# Design review: an antibody Fv against a bacterial polymerase nucleotidyl transferase domain-containing protein

Target sequence (residues unprefixed): MNKKVEIKQIAELIKEKLLINSIFLFGSYAYGNPDSDSDIDLCVVTNDEKRKLDIIREIRKLVMPFIKEPLDLLVYKVDEFNSRAAIKSTLEYKIKNEGILL

Starting Fv (heavy chain H: and light chain L:, each numbered sequentially): VH: EVKLLESGGGLVKPGGSLKLSCTASGIEYVVPDMSWVRQIPEKRLEWVASIETNGETQYPDSVAGRFTISRDNVRNILYLQMSSLRSEDTALYYCARGFFLNYWGQGTLVTVSS VL: DIVMTQAAFSNPVTLGTSASISCRSTKSLLASNGNTFFYWYLQKPGQSPQLLIYQLSNRASGVPNRFSSSGSGTDFTLRISRVEAEDVGVYYCAQAVDESYTFGGGTKLEIK

Predicted structure:
């Protein structure tokens, strides 16, 4: 089974349910050598007005039936992500510049 | 509400070229995966091209090297450039939005005939 | 090169009764994560296709709960309880296992 297809399905579910600006795949599945124990690392940048914690809970509930790997989930509001991604030393800069846009 | 409208279909001779367009409207916060799917009347559906959010493209062997999918994300226009057309390319061409092919346009008819 | 096979016609059904439509694939559509990358689309007369079911058994937005879908990795069934006149059309199954899409030939639902 193509792991890319599985990850894209999860991204599509999130896009259908929430007001999403961007979803990035990062970590070993994006730029490393994943193994059977590797996390799926997703960074969700959202326009949704709900609190980040509520958005995180909704995403986890939505994708849990469709994911076997541990999910490392980062959620940002658009302005927050853009501010941090402008700074070269941050994880967000790496995600924006080296992550795979889903 | 997502709305998709194809255009650019018509009559073309074998070996010819044609460029299809698909305009998308509605509020979009994310650049979607987009696809072209064709249908020969009273026959099955055939996927012919996809372009992913990140710009990667996919084609079946039947059209690889002859068709090119592209898009203009500012104007929300999807394109299909068709070259070296054959009679078997005659079909109604739909654009479709989303990885699940969630939303479909009305289709534009391409007829390849001498 | 996955082939999806459907019968061209269903058995005609009486309005208000149940219908079933079958589809088979030449290869398992079951993913390592337990999902099945299997889809149903409906094309009503004079219309473009519309998504009914994604990932084996999940109804698309706006699809009534009288539509249900089940299956194994290679054999799939769409069930329509209490068939209504607007259910008339051609039902296509599809797979998307490997970044490509393959459709079945379509099954026409007929009302007696």
């Amino acid at each position: 089974m193509n792991k890319k297809v599985e990850i894209k399905q999860i991204a599509e579910l999130i896009k259908e349910k929430l007001l999403i600006n961007s979803i990035f795949l990062f970590g070993s599945y994006a730029y490393g050598n994943p193994d059977s124990d590797s996390d799926i690392d997703l960074c969700v940048v959202t326009n949704d007005e709900k609190r980040k914690l509520d958005i995180i809970r909704e995403i986890r509930k939505l994708v849990m039936p469709f994911i076997k790997e541990p999910l490392d989930l980062l959620v940002y509001k658009v302005d927050e992500f853009n501010s941090r991604a402008a700074i070269k030393s941050t994880l967000e800069y790496k995600i924006k510049n080296e992550g795979i846009l889903l | 509400e997502v709305k998709l409208l194809e255009s650019g279909g018509g009559l073309v001779k074998p070996g010819g070229s044609l460029k299809l367009s698909c305009t998308a409207s509605g509020i979009e916060y994310v650049v979607p995966d987009m696809s072209w799917v064709r249908q020969i009347p009273e026959k099955r559906l055939e996927w012919v091209a996809s372009i992913e959010t990140n710009g990667e493209t996919q084609y079946p062997d039947s059209v690889a090297g002859r068709f090119t999918i592209s898009r203009d994300n500012v104007r929300n226009i999807l394109y299909l450039q068709m070259s070296s057309l054959r009679s078997e390319d005659t079909a109604l061409y739909y654009c479709a939005r989303g990885f699940f092919l969630n939303y479909w346009g009305q289709g534009t008819l391409v007829t390849v005939s001498s | 090169d996955i082939v999806m096979t459907q019968a061209a016609f269903s058995n005609p059904v009486t309005l208000g009764t149940s219908a079933s439509i079958s589809c088979r694939s030449t290869k398992s559509l079951l993913a390592s994560n337990g999902n099945t990358f299997f889809y149903w689309y409906l094309q009503k007369p004079g219309q473009s296709p519309q998504l009914l079911i994604y990932q084996l058994s999940n109804r698309a937005s706006g699809v009534p709960n009288r539509f249900s879908s089940s299956g194994s990795g290679t054999d799939f069934t769409l069930r329509i309880s209490r068939v209504e006149a607007e259910d008339v059309g051609v039902y296509y199954c599809a797979q998307a296992v490997d970044e490509s899409y393959t459709f079945g030939g379509g099954t026409k639902l007929e009302i007696k």

All structures and mutation effects described here were computed, and none was measured experimentally.

## 1. H:Gly98→Lys

H:Gly98→Lys greatly reduced predicted binding relative to the starting Fv, which remained the working design. This CDR-H3 glycine had only grazed Glu12. Although lysine could in principle pair with that acid, the variant could not be placed reliably on the target, perhaps because the loop lacked room for a long side chain.

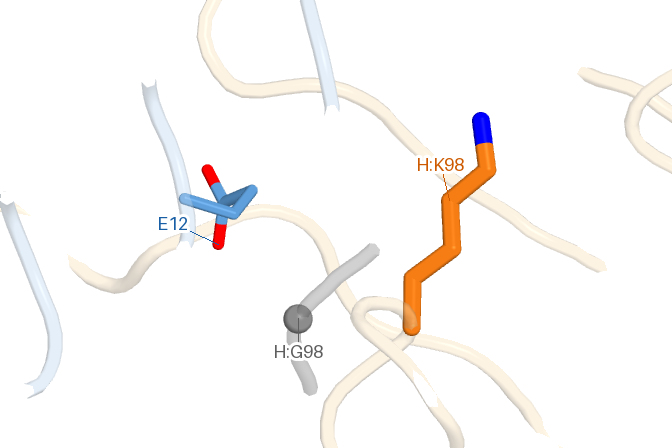
H:Gly98→Lys beside Glu12, with the old residue in gray, the new in orange and the target's in blue. Only one of the repeated predictions is pictured each time, with dashes for its possible hydrogen bonds; only those that persist from model to model count as bonds in the text.

## 2. L:Ala96→Gly

Predicted binding was unchanged by L:Ala96→Gly, and the mutation was not kept. Both residues made only marginal contact with Val5 from CDR-L3, so the methyl group seemed to contribute little.

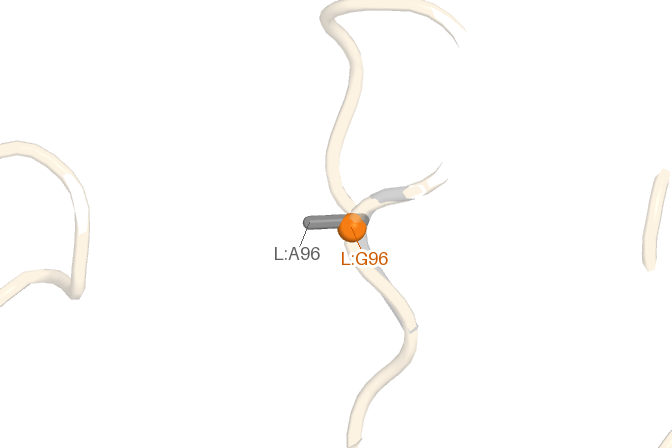
L:Ala96→Gly, with no target residue near enough to draw.

## 3. H:Asp33→Gly and H:Asn102→Thr

Together, H:Asp33→Gly and H:Asn102→Thr sharply reduced predicted binding and were discarded. The CDR-H1 aspartate had formed a salt bridge with Lys8, and the CDR-H3 asparagine had hydrogen-bonded to Glu12 and Glu16. The variant had no dependable binding mode. Glycine removed a charge and threonine shortened a polar side chain, so either could have been responsible.

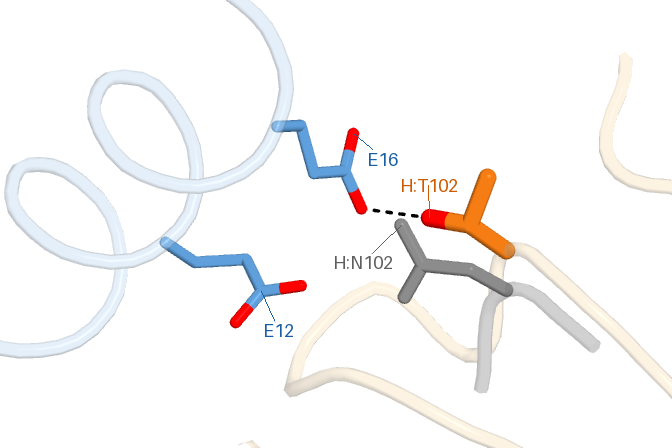
H:Asn102→Thr with Glu12 and Glu16.

## 4. H:Asn54→Arg and L:Gly34→Tyr

With H:Asn54→Arg and L:Gly34→Tyr, predicted binding was reduced, so neither was retained. In CDR-H2, arginine packed against Ile100, where asparagine had only brushed Ile100 and Leu101. In CDR-L1, tyrosine reached Lys68 from a position that had lacked a stable contact. L:Tyr39 and L:Gln55 also gained hydrogen bonds to Gln9. These added contacts did not explain the decline.

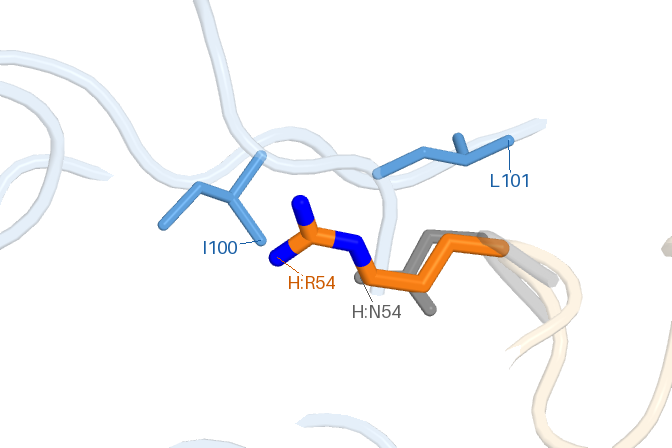
H:Asn54→Arg near Ile100 and Leu101.

## 5. H:Asp33→Glu

H:Asp33→Glu reduced predicted binding and was set aside. Glutamate preserved the charge that had paired with Lys8, yet the modelled complex became uncertain. The extra methylene may have pushed the carboxylate out of position, suggesting that length mattered at this CDR-H1 site.

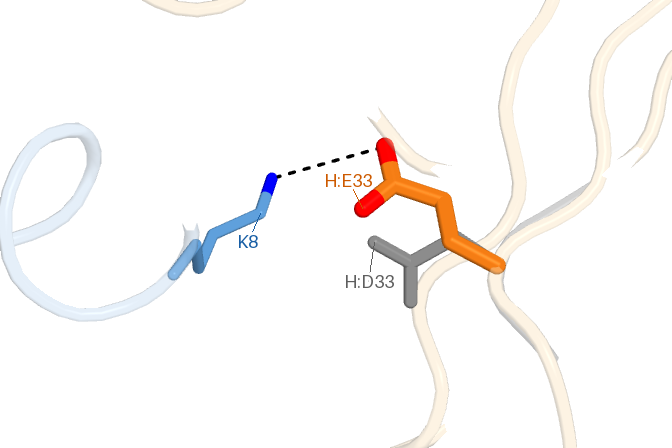
H:Asp33→Glu alongside Lys8.

## 6. H:Tyr103→Phe

H:Tyr103→Phe left predicted binding about the same, and tyrosine stayed. Removing the hydroxyl from this CDR-H3 residue ended a faint contact with Glu16, which apparently mattered little in this design.

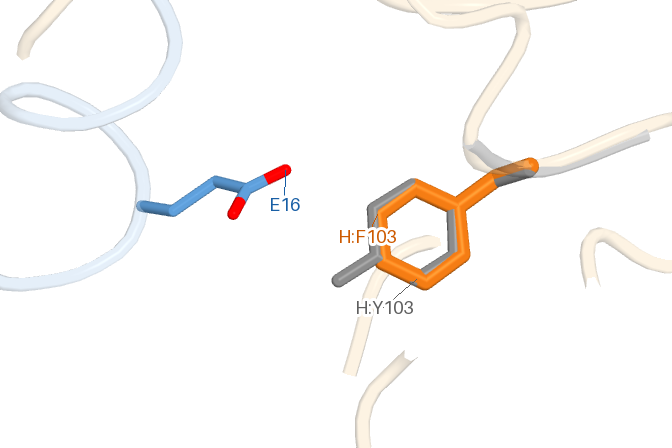
H:Tyr103→Phe with Glu16.

## 7. L:Leu29→Arg and L:Phe37→Tyr

The CDR-L1 pair L:Leu29→Arg and L:Phe37→Tyr made no appreciable difference to predicted binding and was not adopted. Arginine grazed Met1, whereas leucine had had no regular partner. Tyrosine kept the ring's packing on Met1, Glu6 and Gln9, lost Val5, and engaged Phe66 through packing and a hydrogen bond to its backbone. Other contacts came and went, including the loss of the L:Asn35 hydrogen bond to Gln9, so gains and losses may have cancelled.

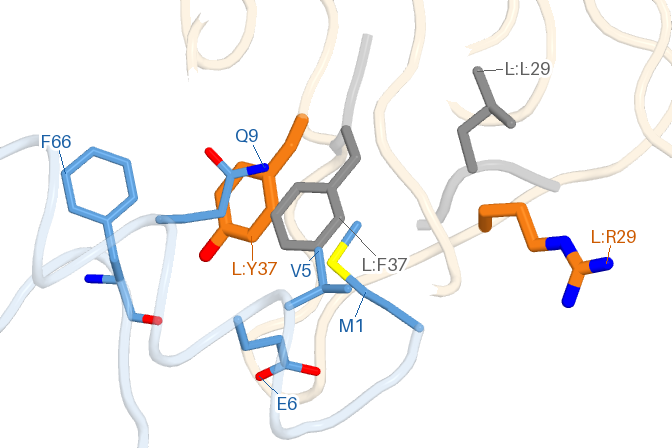
L:Phe37→Tyr and L:Leu29→Arg with Met1, Val5, Glu6, Gln9 and Phe66.

## 8. H:Thr53→Pro

H:Thr53→Pro greatly improved predicted binding, and this variant became the working design. Proline kept threonine's packing against Leu101 and Leu102 but gave up its hydrogen bond to Lys15. H:Asp33 also came close to the like-charged Glu12. The contacts alone therefore did not account for the gain. Proline may have stiffened CDR-H2 in a favorable shape while offering the leucines a less polar surface.

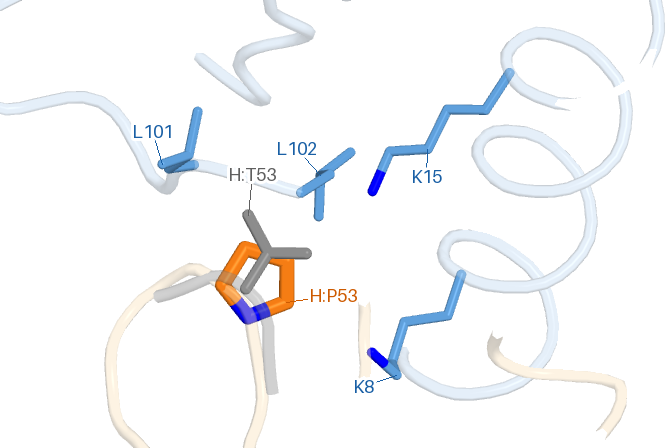
H:Thr53→Pro with Lys8, Lys15, Leu101 and Leu102.

## 9. L:Asn58→Tyr and L:Val97→Ile

Predicted binding improved with L:Asn58→Tyr and L:Val97→Ile, and both joined the working design. In CDR-L2, tyrosine packed against Phe66, which asparagine had scarcely reached. In CDR-L3, isoleucine lightly touched Asn2 and Val5, whereas valine by then had no consistent contact. The meeting of two aromatic rings was a plausible source of the gain, but neither mutation was tested alone.

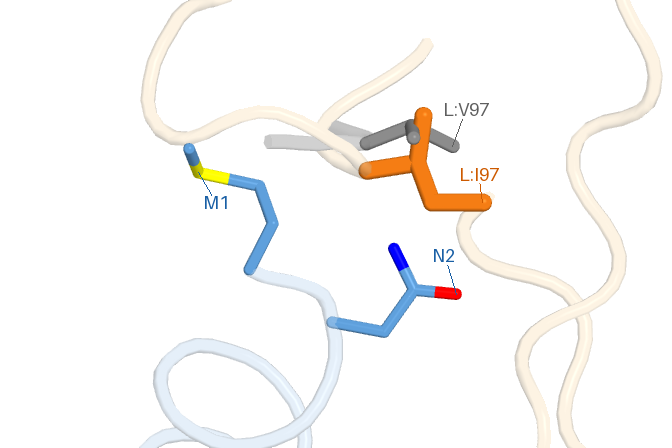
L:Val97→Ile near Met1 and Asn2.

## 10. H:Phe100→Asn

H:Phe100→Asn caused a large reduction in predicted binding and was rejected. The CDR-H3 phenylalanine had lain against Gln9, Glu12 and Leu13 on the target helix. Asparagine only skimmed Glu16, and the Fv adopted a different pose. A small polar amide probably could not replace the broad ring that helped seat the loop.

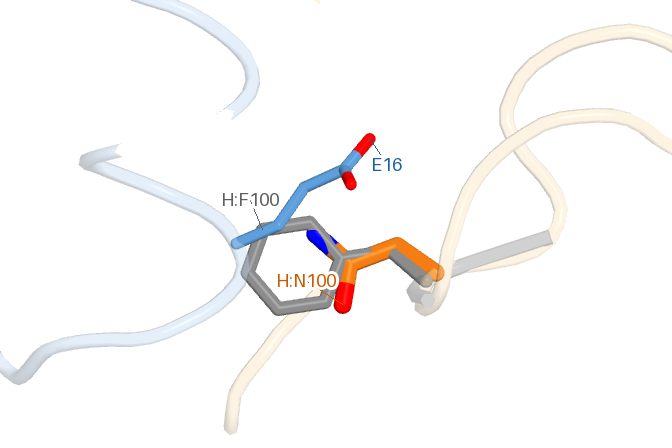
H:Phe100→Asn near Glu16, with the old binder superimposed on the new pose.

## 11. L:Ala60→Phe

After L:Ala60→Phe, predicted binding was essentially unchanged, and alanine was retained. The ring gave this previously unengaged CDR-L2 position a contact with Glu16. A hydrophobic group beside a charged side chain presumably offered little benefit.

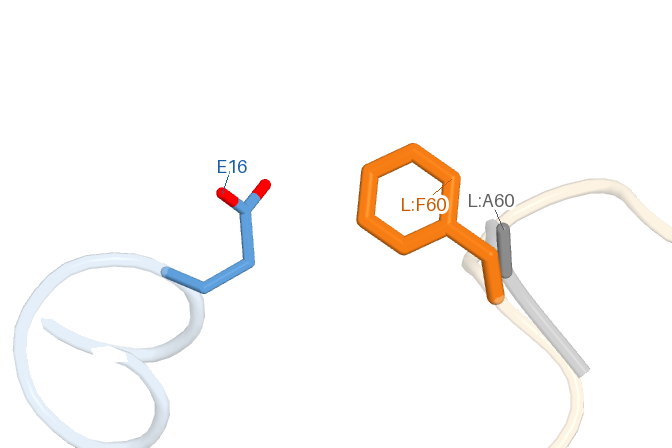
L:Ala60→Phe beside Glu16.

## 12. H:Pro32→Leu and L:Phe37→Ile

Combining H:Pro32→Leu with L:Phe37→Ile reduced predicted binding, and the working design stood. In CDR-H1, leucine grazed Lys15 just as proline had. In CDR-L1, isoleucine kept Val5 but lost the ring's contacts with Glu6 and Gln9, while L:Asn33 gained packing on Phe66. Reduced coverage of the helix was a likely cause, though removing proline could also have altered CDR-H1.

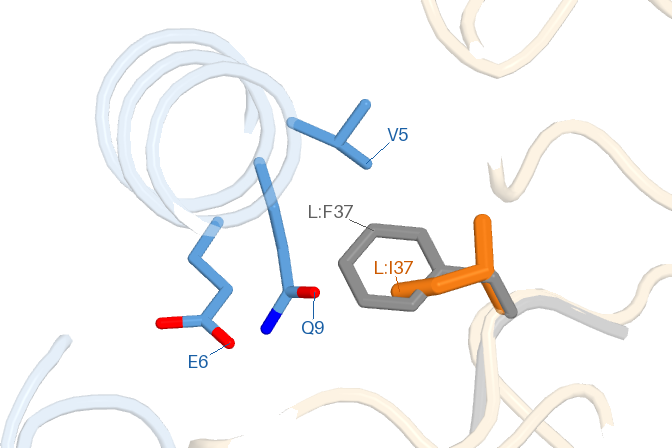
L:Phe37→Ile with Val5, Glu6 and Gln9.

## 13. H:Val31→Thr

H:Val31→Thr had no clear effect on predicted binding and was not carried forward. Both residues hydrogen-bonded to Lys15 through the CDR-H1 backbone, which probably explained why a similarly shaped side chain served equally well.

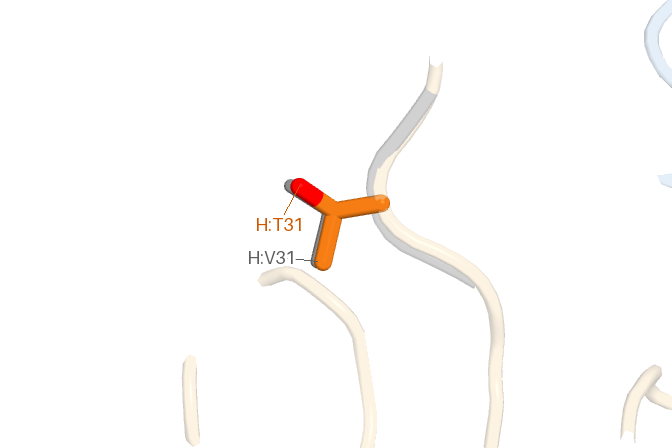
H:Val31→Thr, with no target residue within drawing range.

## 14. H:Tyr29→Ser and H:Arg97→Lys

Predicted binding held steady with H:Tyr29→Ser and H:Arg97→Lys, and neither was kept. In CDR-H1, tyrosine's packing on Leu19 gave way to serine hydrogen bonds with Asn21 and Asn47. In CDR-H3, lysine did not maintain arginine's salt bridge to Glu16. The new bonds may have offset the losses, or both sites may have mattered little.

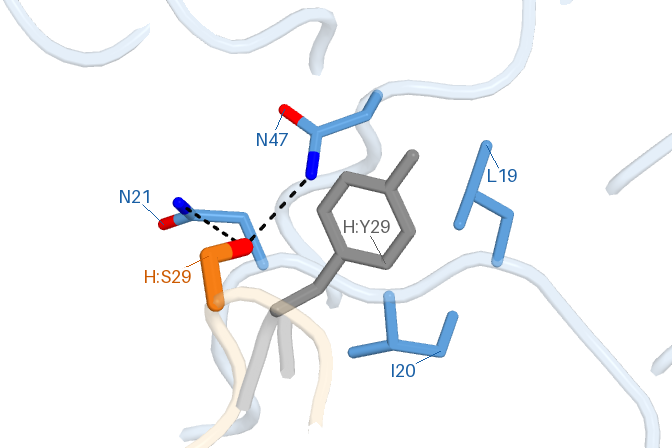
H:Tyr29→Ser with Leu19, Ile20, Asn21 and Asn47.

## 15. L:Asn33→Pro and L:Tyr58→Trp

L:Asn33→Pro with L:Tyr58→Trp strongly reduced predicted binding, and both were dropped. The CDR-L1 asparagine had packed on Glu6, hydrogen-bonded to it through its own backbone, and bonded to the backbone of Phe66. The CDR-L2 tyrosine had rested against Phe66.

In the variant the Fv shifted, bringing proline to Glu49 and tryptophan to Asn21. L:Ala31 and L:Ser32 lost contacts with Glu6, and H:Tyr103 lost a hydrogen bond to Glu16. Proline has no backbone NH and may have disrupted the loop's bonding, but the bulkier tryptophan could also have contributed.

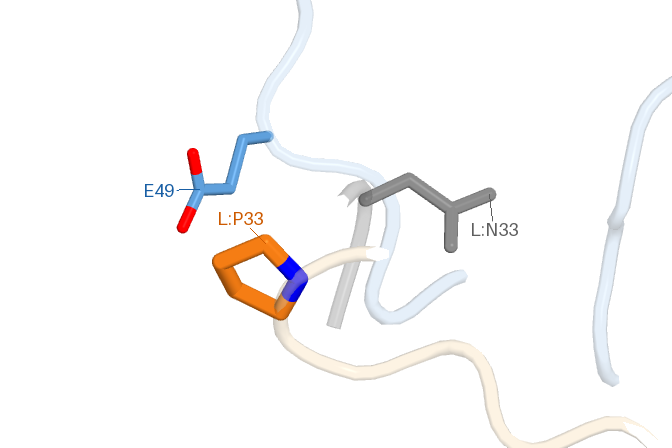
L:Asn33→Pro near Glu49, with the old binder superimposed on the new pose.

## 16. L:Asn33→Gly

L:Asn33→Gly left predicted binding unchanged, so asparagine remained. Glycine preserved the backbone hydrogen bond to Glu6 but lost the packing there and the bond to Phe66. L:Ser32 lost its bonds to Glu6, while L:Asn35 engaged that residue and L:Gln55 bonded to Gln9. The asparagine side chain thus seemed dispensable when the backbone bond survived and nearby residues could compensate.

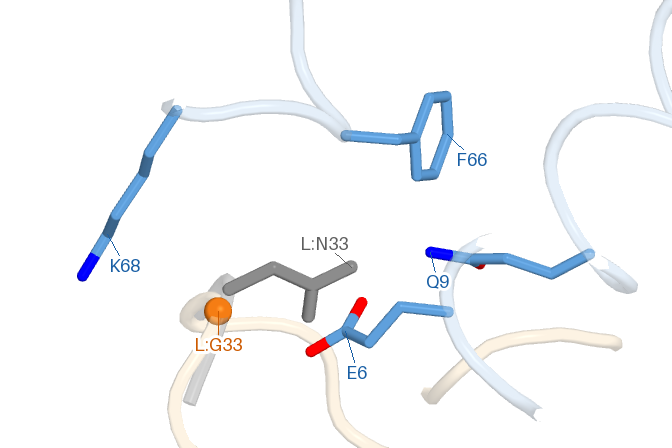
L:Asn33→Gly with Glu6, Gln9, Phe66 and Lys68.

## 17. L:Leu30→Val

No real change in predicted binding followed L:Leu30→Val, which was not adopted. Leucine had made no lasting target contact and valine only brushed Asn2, consistent with a peripheral role for this CDR-L1 position.

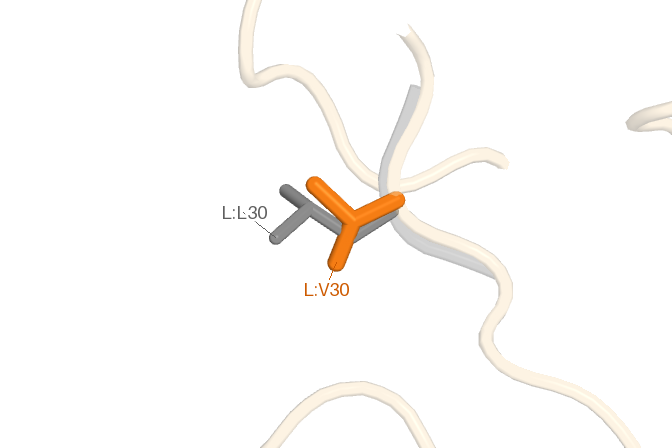
L:Leu30→Val, with no target residue close enough to show.

## 18. H:Tyr29→Trp and H:Phe99→Met

Predicted binding was greatly reduced by H:Tyr29→Trp and H:Phe99→Met, and the pair was discarded. In CDR-H1, tryptophan traded packing on Leu19 for glancing contacts with Ile20, Asn21 and Asn47. In CDR-H3, methionine retained phenylalanine's packing on Val5, Lys8, Gln9 and Glu12, along with its backbone hydrogen bond to Glu12. L:Ser32 lost a backbone bond to Glu6.

These modest differences did not explain so large a drop. Flexible methionine may have fitted the helix less well than a flat ring, or tryptophan may have been too bulky.

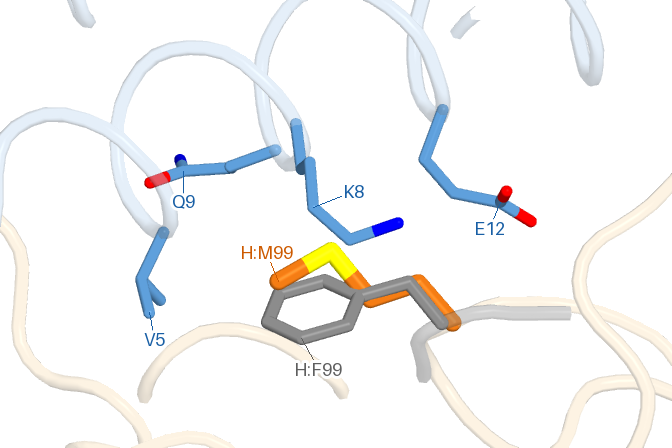
H:Phe99→Met with Val5, Lys8, Gln9 and Glu12.

## The resulting design and what the target favors

The best design was variant 9, which carried H:Thr53→Pro, L:Asn58→Tyr and L:Val97→Ile. Its predicted binding was greatly improved over the start, and its interface was modelled with confidence.

Final sequence: VH: EVKLLESGGGLVKPGGSLKLSCTASGIEYVVPDMSWVRQIPEKRLEWVASIEPNGETQYPDSVAGRFTISRDNVRNILYLQMSSLRSEDTALYYCARGFFLNYWGQGTLVTVSS VL: DIVMTQAAFSNPVTLGTSASISCRSTKSLLASNGNTFFYWYLQKPGQSPQLLIYQLSYRASGVPNRFSSSGSGTDFTLRISRVEAEDVGVYYCAQAIDESYTFGGGTKLEIK

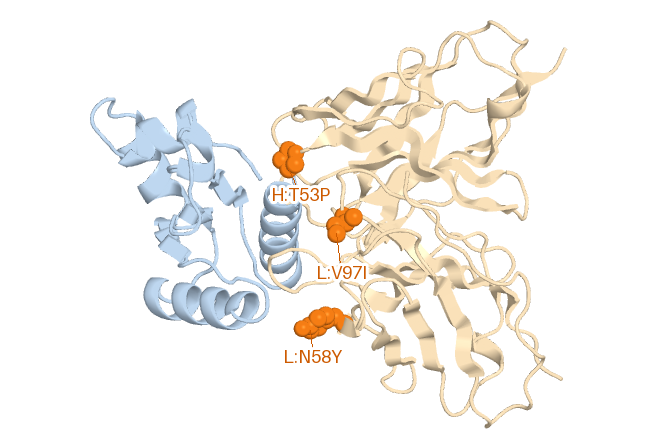
The final complex, with the target in pale blue, the binder in pale orange and side chains that differ from the start as orange spheres.

The predictions favored aromatic rings against the target helix from Val5 to Leu13, supplied by H:Phe99, H:Phe100 and L:Phe37. The evidence was clearest for H:Phe100, the only one mutated alone, and tyrosine was tolerated at L:37 in a paired variant. Acidic residues met the helix's lysines: H:Asp33, preferred over glutamate, paired with Lys8, while the untested H:Glu52, H:Glu56 and L:Glu99 paired with Lys4.

Around this core, the models favored proline at H:53 against Leu101 and Leu102, and tyrosine at L:58 against Phe66 in combination with isoleucine at L:97. CDR-L1 supplied hydrogen bonds to Glu6, Gln9 and the Phe66 backbone, with either asparagine or glycine acceptable at L:33.

The predictions argued against lysine at H:98, replacing H:Asp33, and exchanging the central rings for nonaromatic side chains. Proline at L:33 together with tryptophan at L:58 was also disfavored. Extra contact at the rim, as with phenylalanine at L:60, was not by itself enough to improve predicted binding.